# Reading side-chain swaps in a minibinder for streptothricin hydrolase

The target, streptothricin hydrolase from the Terrabacteria group (possibly one domain of it): MSKKTALLIIDVQVAMFAGEEGDLYNADRVLNNICTLLKRARSSKTAVIFIQHTDKDGEFQKGKATWQLHPRLHPQENEKVIEKTTWDSFYNTGLEEELKRQGIEKLIIAGMQTEFCLDTTCRRAFSMGYDNILVSDAHSTFDGEILSADQIIKHHNNVLGGRFVQLKSTDEVEF

The starting binder, a 71-residue miniprotein: VFRRRRRRRNRKKGKKGGKKKEIEFLEAMAEAIQEINELAESGELSSEDAYAYYDELSEAADEFYDENFDR

Backbone model:
Amino acid sequence: MSKKTALLIIDVQVAMFAGEEGDLYNADRVLNNICTLLKRARSSKTAVIFIQHTDKDGEFQKGKATWQLHPRLHPQENEKVIEKTTWDSFYNTGLEEELKRQGIEKLIIAGMQTEFCLDTTCRRAFSMGYDNILVSDAHSTFDGEILSADQIIKHHNNVLGGRFVQLKSTDEVEF
Amino acid sequence: VFRRRRRRRNRKKGKKGGKKKEIEFLEAMAEAIQEINELAESGELSSEDAYAYYDELSEAADEFYDENFDR
Repeated sequence: MSKKTALLIIDVQVAMFAGEEGDLYNADRVLNNICTLLKRARSSKTAVIFIQHTDKDGEFQKGKATWQLHPRLHPQENEKVIEKTTWDSFYNTGLEEELKRQGIEKLIIAGMQTEFCLDTTCRRAFSMGYDNILVSDAHSTFDGEILSADQIIKHHNNVLGGRFVQLKSTDEVEF
Repeated sequence: VFRRRRRRRNRKKGKKGGKKKEIEFLEAMAEAIQEINELAESGELSSEDAYAYYDELSEAADEFYDENFDR
């Protein structure tokens, strides 16, 4: 019996594409991949949950244009949006309660930023007992001081894969 | 606070005409979405009508990206 699955889309908000932090690595392709995942999940009636980062001020302040979920990914009425204020999508949020309410045991994970909220959430989900797929070409970040975004993405795929998540590309994910 | 993510940041890169168009488009979309949200919360729009508008906006966004960015 296959485990009940949700697509978890982390922090795909306007600020990532139109904010002050510069250019998200491979932004157009990563966004297209996430849109593809979303369309496939909806067609197969797979649950979809959005995580939306909220800060007290700045680009992620609730109510700002930059805080909004990217319009290509606007939730349907039956899809939950869960706000978070830290890097961990489970910490002090309703995510675990919602996953349990829906009977979810497996997560397909995509979004931003690779080395922050995405990384933290992958590791937390593993520790909580979920089976996880990280979509290797559906997460991204910005260049850092020490490492380029490309290096960060490759490093995290290498570290997380086979340990905390199973890696699959967008085309390899099955719904 | 978002900056508590402890990431390092490069300087903001220079903008091109396509990037300026994207920023303006996303700001207009966010304003439209905020208006629909407010009307739905007040009860002036039914849930069905609000989601029909959200769908229209998502389709417009898909078209914008198809016309202006690599697909």

The site centres on a target loop running from Q68 to E77, flanked by helical residues such as F17, A18, D28, N32 and A65. The binder faces it mainly with its second and third helices. Every structure and every effect on binding here comes from a prediction, not a measurement.

Each candidate makes one or more swaps in the incumbent, the best binder so far, and is compared with it.

## 1. F69I and D70N

Which direction does affinity for the target move with F69I and D70N?

Upward, the prediction says. At the end of the binder's third helix, I69 rests against target D28, as F69 did. In the tail just beyond, D70 only grazes target N32, whereas N70 hydrogen-bonds to it. A neutral amide can both donate and accept hydrogen bonds, and may suit the neighbourhood of the acidic D28 better than a carboxylate. The pose also shifts, however, and neither swap can take the credit alone. Both carry forward in the new incumbent.

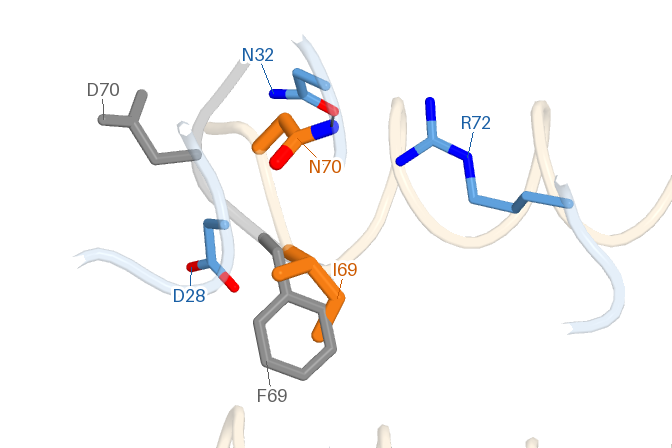
Binder swaps D70N and F69I near target D28, N32 and R72, with old side chains in gray, new ones in orange and target residues in blue. These views use one predicted model apiece and draw its polar contacts as dashes; the text follows the consensus of the predictions, so the two can differ.

## 2. R4A and Y51E

What would you expect if R4A and Y51E were applied to the binder?

Expect much weaker predicted binding. Position 4, in the binder's first helix, has no stable contact before or after. In the third helix, Y51 lies against target Q76 and E77, while E51 keeps only the E77 contact and brings negative charges together. Binder S58 also loses its hydrogen bond to the backbone of target P71. Lost ring packing and charge repulsion are the likeliest causes, though Y51E is not tested alone. The incumbent stays.

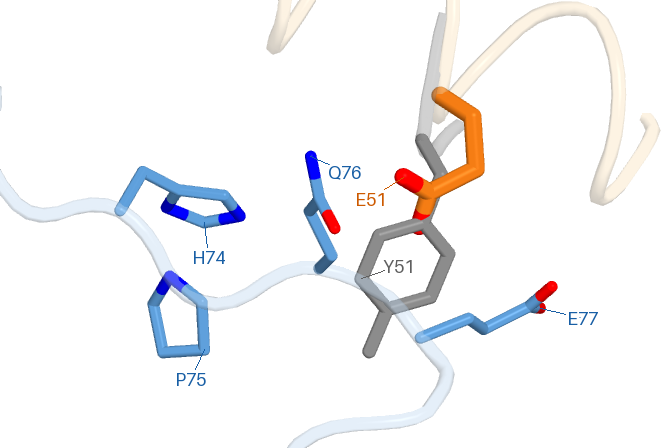
Binder swap Y51E beside target H74, P75, Q76 and E77.

## 3. F2K and R9A

Is the pairing of F2K and R9A an upgrade?

No, more of a predicted sidegrade. In the incumbent's first helix, F2 nestles among target residues including M16, H53, F60 and C117. K2 lies against target W87 instead, and binder R5 gains a backbone hydrogen bond to target E21. Loop position 9 has no lasting contact either way. Giving up such a snug aromatic fit at no evident cost suggests that this end of the binder contributes little, or that the new contacts compensate. Neither swap is kept.

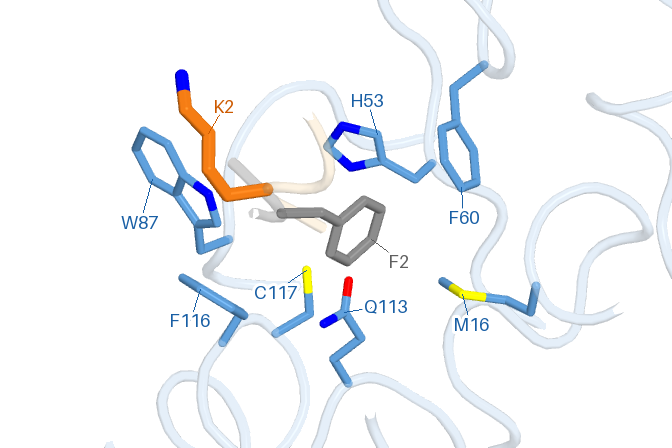
Binder swap F2K with target M16, H53, F60, W87, Q113, F116 and C117.

## 4. S47Y and N70K

Which way does affinity move with S47Y and N70K?

Sharply downward, as modelled. S47, early in the binder's third helix, hydrogen-bonds to target E77, but the bulky Y47 hardly reaches that residue. In the tail, K70 gives up the hydrogen bond from N70 to target N32 and finds no stable partner. Short polar side chains seem to fit these spots better than long ones, but the blame cannot be divided between the swaps. The incumbent stands.

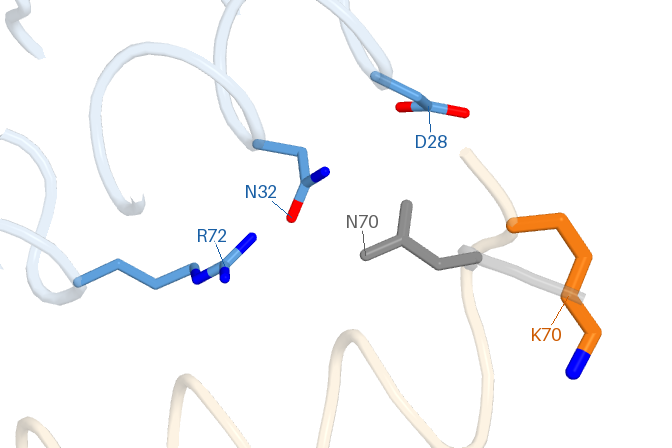
Binder swap N70K near target D28, N32 and R72.

## 5. K19I

What would you expect from testing K19I against the target?

Weaker binding is the prediction. K19, in the binder's second helix, hydrogen-bonds to the backbone of target F17. I19 merely brushes target D23. An isoleucine side chain has no hydrogen-bond donor and no positive charge to offer a nearby acid, which probably explains the loss. K19 is retained.

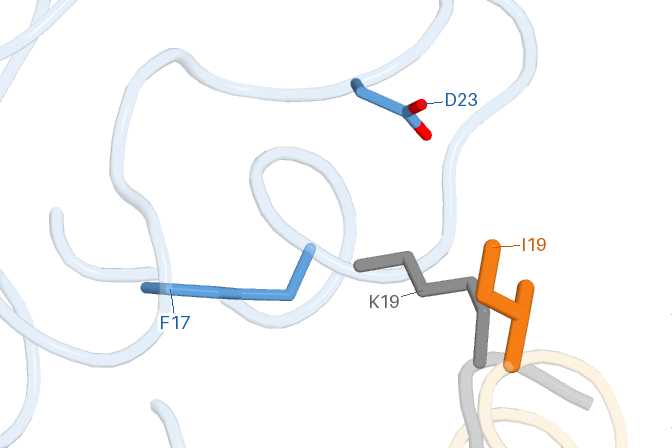
Binder swap K19I beside target F17 and D23.

## 6. A30G

Is A30G an upgrade?

Yes, a predicted upgrade. In the binder's second helix, A30 sits against target A65 and makes a backbone hydrogen bond to target Q68. G30 only skims both, but its neighbours rearrange. Binder L26 trades target V14 for F17 and A18, and binder Q34 settles against target G63. Binder D62 loses its salt bridge to target K39.

Glycine usually costs helix stability, yet here removing a methyl group seems to let the helix seat itself better. This candidate becomes the incumbent.

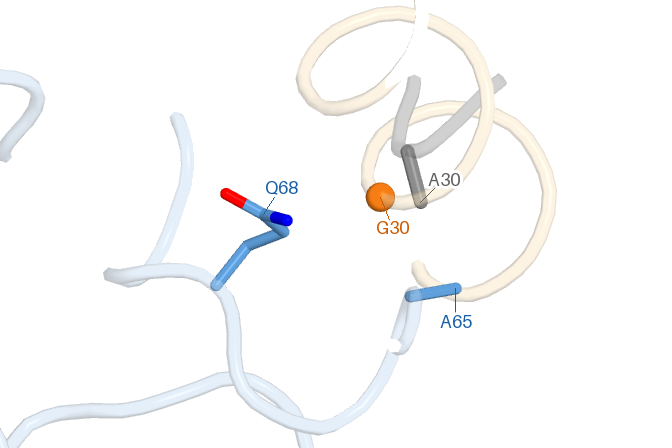
Binder swap A30G facing target A65 and Q68.

## 7. Q34T and N37Q

In which direction does affinity go with Q34T and N37Q?

Nowhere; predicted affinity stays about level. Both positions lie in the binder's second helix, and both hydrogen-bond to target Q68 before and after. The shorter T34 loses the contact with target G63, apparently at little cost. Keeping polar partners for Q68 may matter more than their exact shape. The incumbent is unchanged.

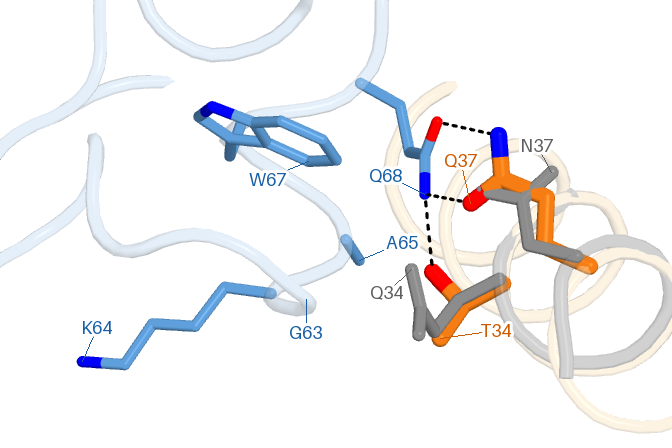
Binder swaps Q34T and N37Q near target G63, K64, A65, W67 and Q68.

## 8. N37Q

What would you expect if N37Q were applied by itself?

Expect roughly unchanged binding in the prediction. Glutamine carries the same amide as asparagine on a longer arm, and it still hydrogen-bonds to target Q68. Binder E31 gains contact with target A65, without evident benefit. Either amide seems to serve, and N37 stays.

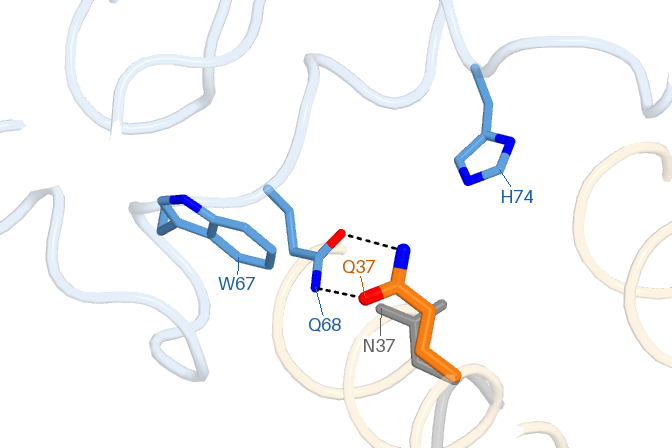
Binder swap N37Q with target W67, Q68 and H74.

## 9. S47T and R71Q

Do S47T and R71Q amount to an upgrade?

No, they are computed to be a sidegrade. Binder T47 rests against target E77 in place of the serine's hydrogen bond. The binder's last residue, 71, has no consistent contact in either form, and binder F2 picks up target T85 and T86. The bond to E77 therefore looks dispensable, at least when a small side chain stays in touch. Neither swap carries forward.

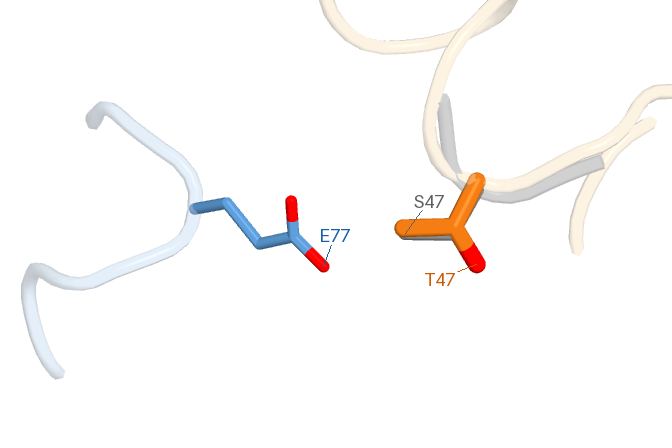
Binder swap S47T beside target E77.

## 10. E31N

Which direction does affinity move with E31N?

By the prediction, it stays about where it was. Position 31, in the binder's second helix, only grazes target A65 as either glutamate or asparagine. With so little contact, removing the charge probably changes little that the target can sense. The incumbent remains.

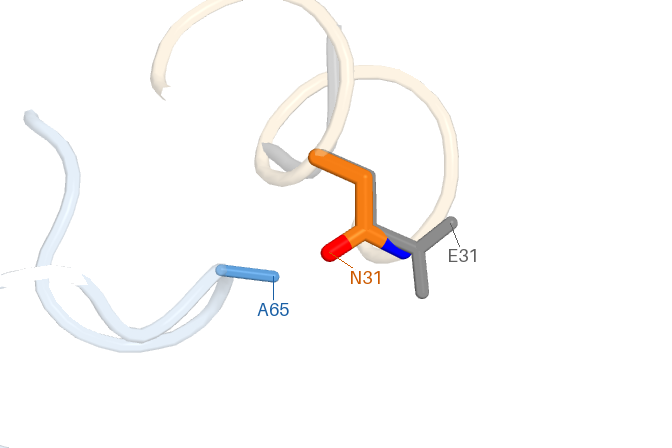
Binder swap E31N near target A65.

## 11. E27I and N37Q

What would you expect of a binder carrying E27I and N37Q?

Expect much the same predicted binding. E27, in the binder's second helix, lightly touches target A18 and A65. I27 adds target V14 and T66, but all its contacts remain glancing, while binder Q37 keeps the hydrogen bond to target Q68. A hydrophobic side chain pays off mainly when buried, and this one appears too peripheral. Neither swap is adopted.

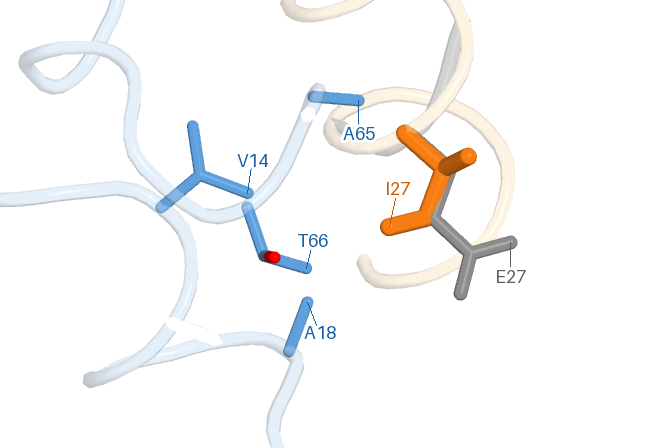
Binder swap E27I with target V14, A18, A65 and T66.

## 12. S58G

Is S58G an upgrade?

No, the modelled result is a sidegrade. S58, midway along the binder's third helix, hydrogen-bonds to the backbone of target P71, whereas G58 just brushes target P71 and H74. Binder I33 and Y54 lose their packing against H74, while binder D55 gains a hydrogen bond to it. That gain may offset the losses, and the serine's bond does not look essential. The incumbent holds.

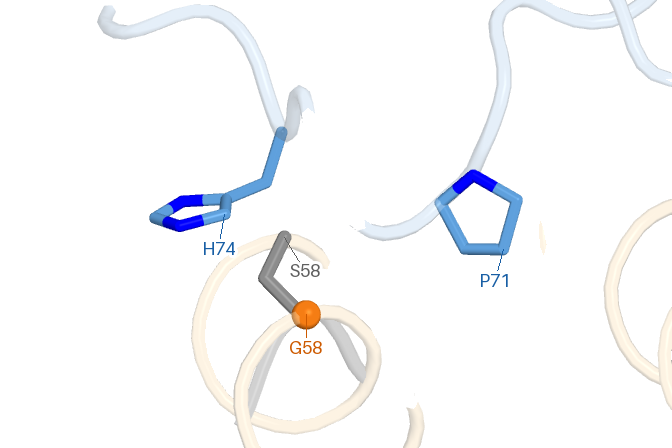
Binder swap S58G beside target P71 and H74.

## 13. E27N and S58N

Which way does affinity shift with E27N and S58N?

Neither way to speak of, as predicted. Binder N27 stays at the fringe, skimming target A18, A65 and T66. Binder N58 keeps the hydrogen bond to the backbone of target P71, adds one to the backbone of target R72 and lies against that residue. The richer contacts bring no evident reward, so position 58 appears tolerant of glycine, serine and asparagine alike. The incumbent stays.

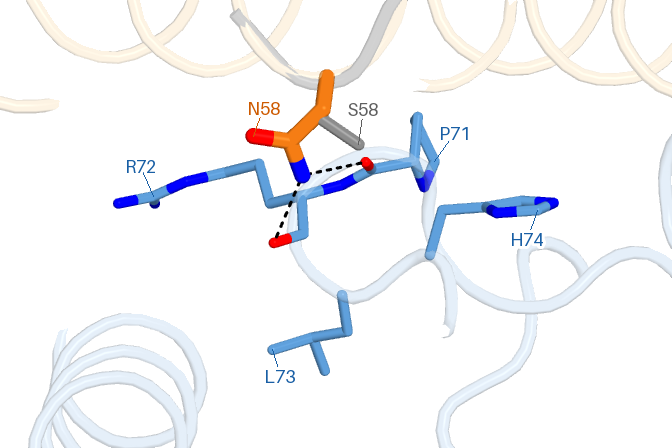
Binder swap S58N with target P71, R72, L73 and H74.

## 14. G30S

What would you expect if G30S were applied?

Expect weaker binding, going by the prediction. Where binder G30 scarcely meets the target, S30 presses on target A65 and hydrogen-bonds to its backbone. Yet the surroundings revert to the arrangement seen with alanine. Binder L26 leaves target F17 and A18 for V14, binder Q34 loses target G63, and binder D62 regains target K39.

Both alanine and serine fare worse than glycine, suggesting that even a small side chain props the helix away from its better fit. G30 is retained.

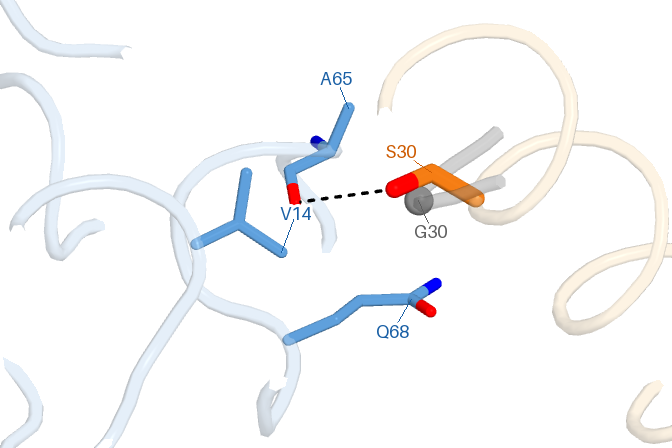
Binder swap G30S facing target V14, A65 and Q68.

## 15. M29K

Is M29K an upgrade?

No, it is a large predicted downgrade. M29, in the binder's second helix, packs against the ring of target P71. With K29 the complex cannot be placed with confidence, so there are no new contacts to interpret. A plausible cause is that lysine puts a charge where a nonpolar side chain is needed, against the proline or between the binder's own helices. The swap is dropped.

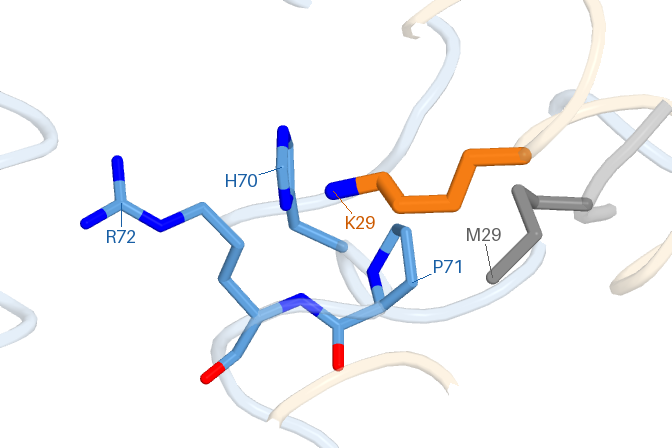
Binder swap M29K laid onto the incumbent's pose, with target H70, P71 and R72.

## What this target wants

The best design is candidate 6, which carries F69I, D70N and A30G: VFRRRRRRRNRKKGKKGGKKKEIEFLEAMGEAIQEINELAESGELSSEDAYAYYDELSEAADEFYDENINR

It is predicted to bind far better than the starting design, with a confidently modelled interface.

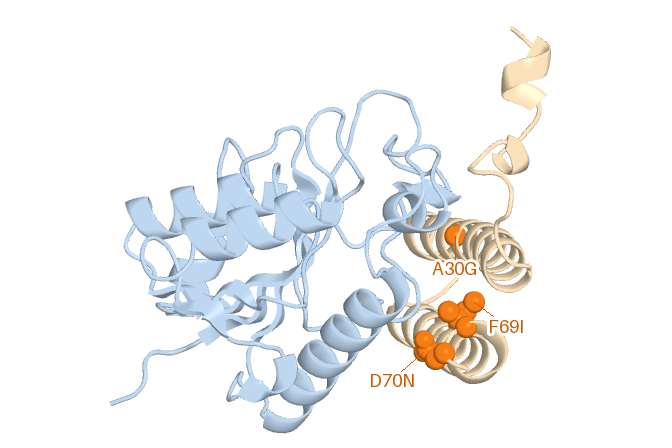
The final complex, with the target in pale blue, the binder in pale orange and side chains that differ from the start as orange spheres.

The predictions favor a largely nonpolar cradle around target P71, formed by binder L26, M29, I33 and A61. Beside it, binder Y65 packs against target L31, H70 and R72, Y54 covers target H74, and D62 forms a salt bridge with R72. Of these positions, only 29 is probed directly, and it favors methionine over lysine. Opposite target A65, glycine at binder position 30 does best, apparently by leaving room for its neighbours to pack.

Around that core, they favor lysine at binder position 19 for the target's F17 backbone and D23, and polar groups at 34 and 37 for target Q68. Paired swaps point more tentatively to a small side chain at 47 and tyrosine at 51 beside target E77, and to isoleucine at 69 with asparagine at 70 near target D28 and N32. Binder positions 2, 9, 27, 31, 58 and 71 tolerate the swaps tried.

The things to avoid, by these predictions, are a charge at binder position 29, a side chain at 30, a hydrophobic replacement for K19 and, probably, an acid facing target E77. An added hydrogen bond is no guarantee of improvement, and the fit of the whole helix seems to count for more.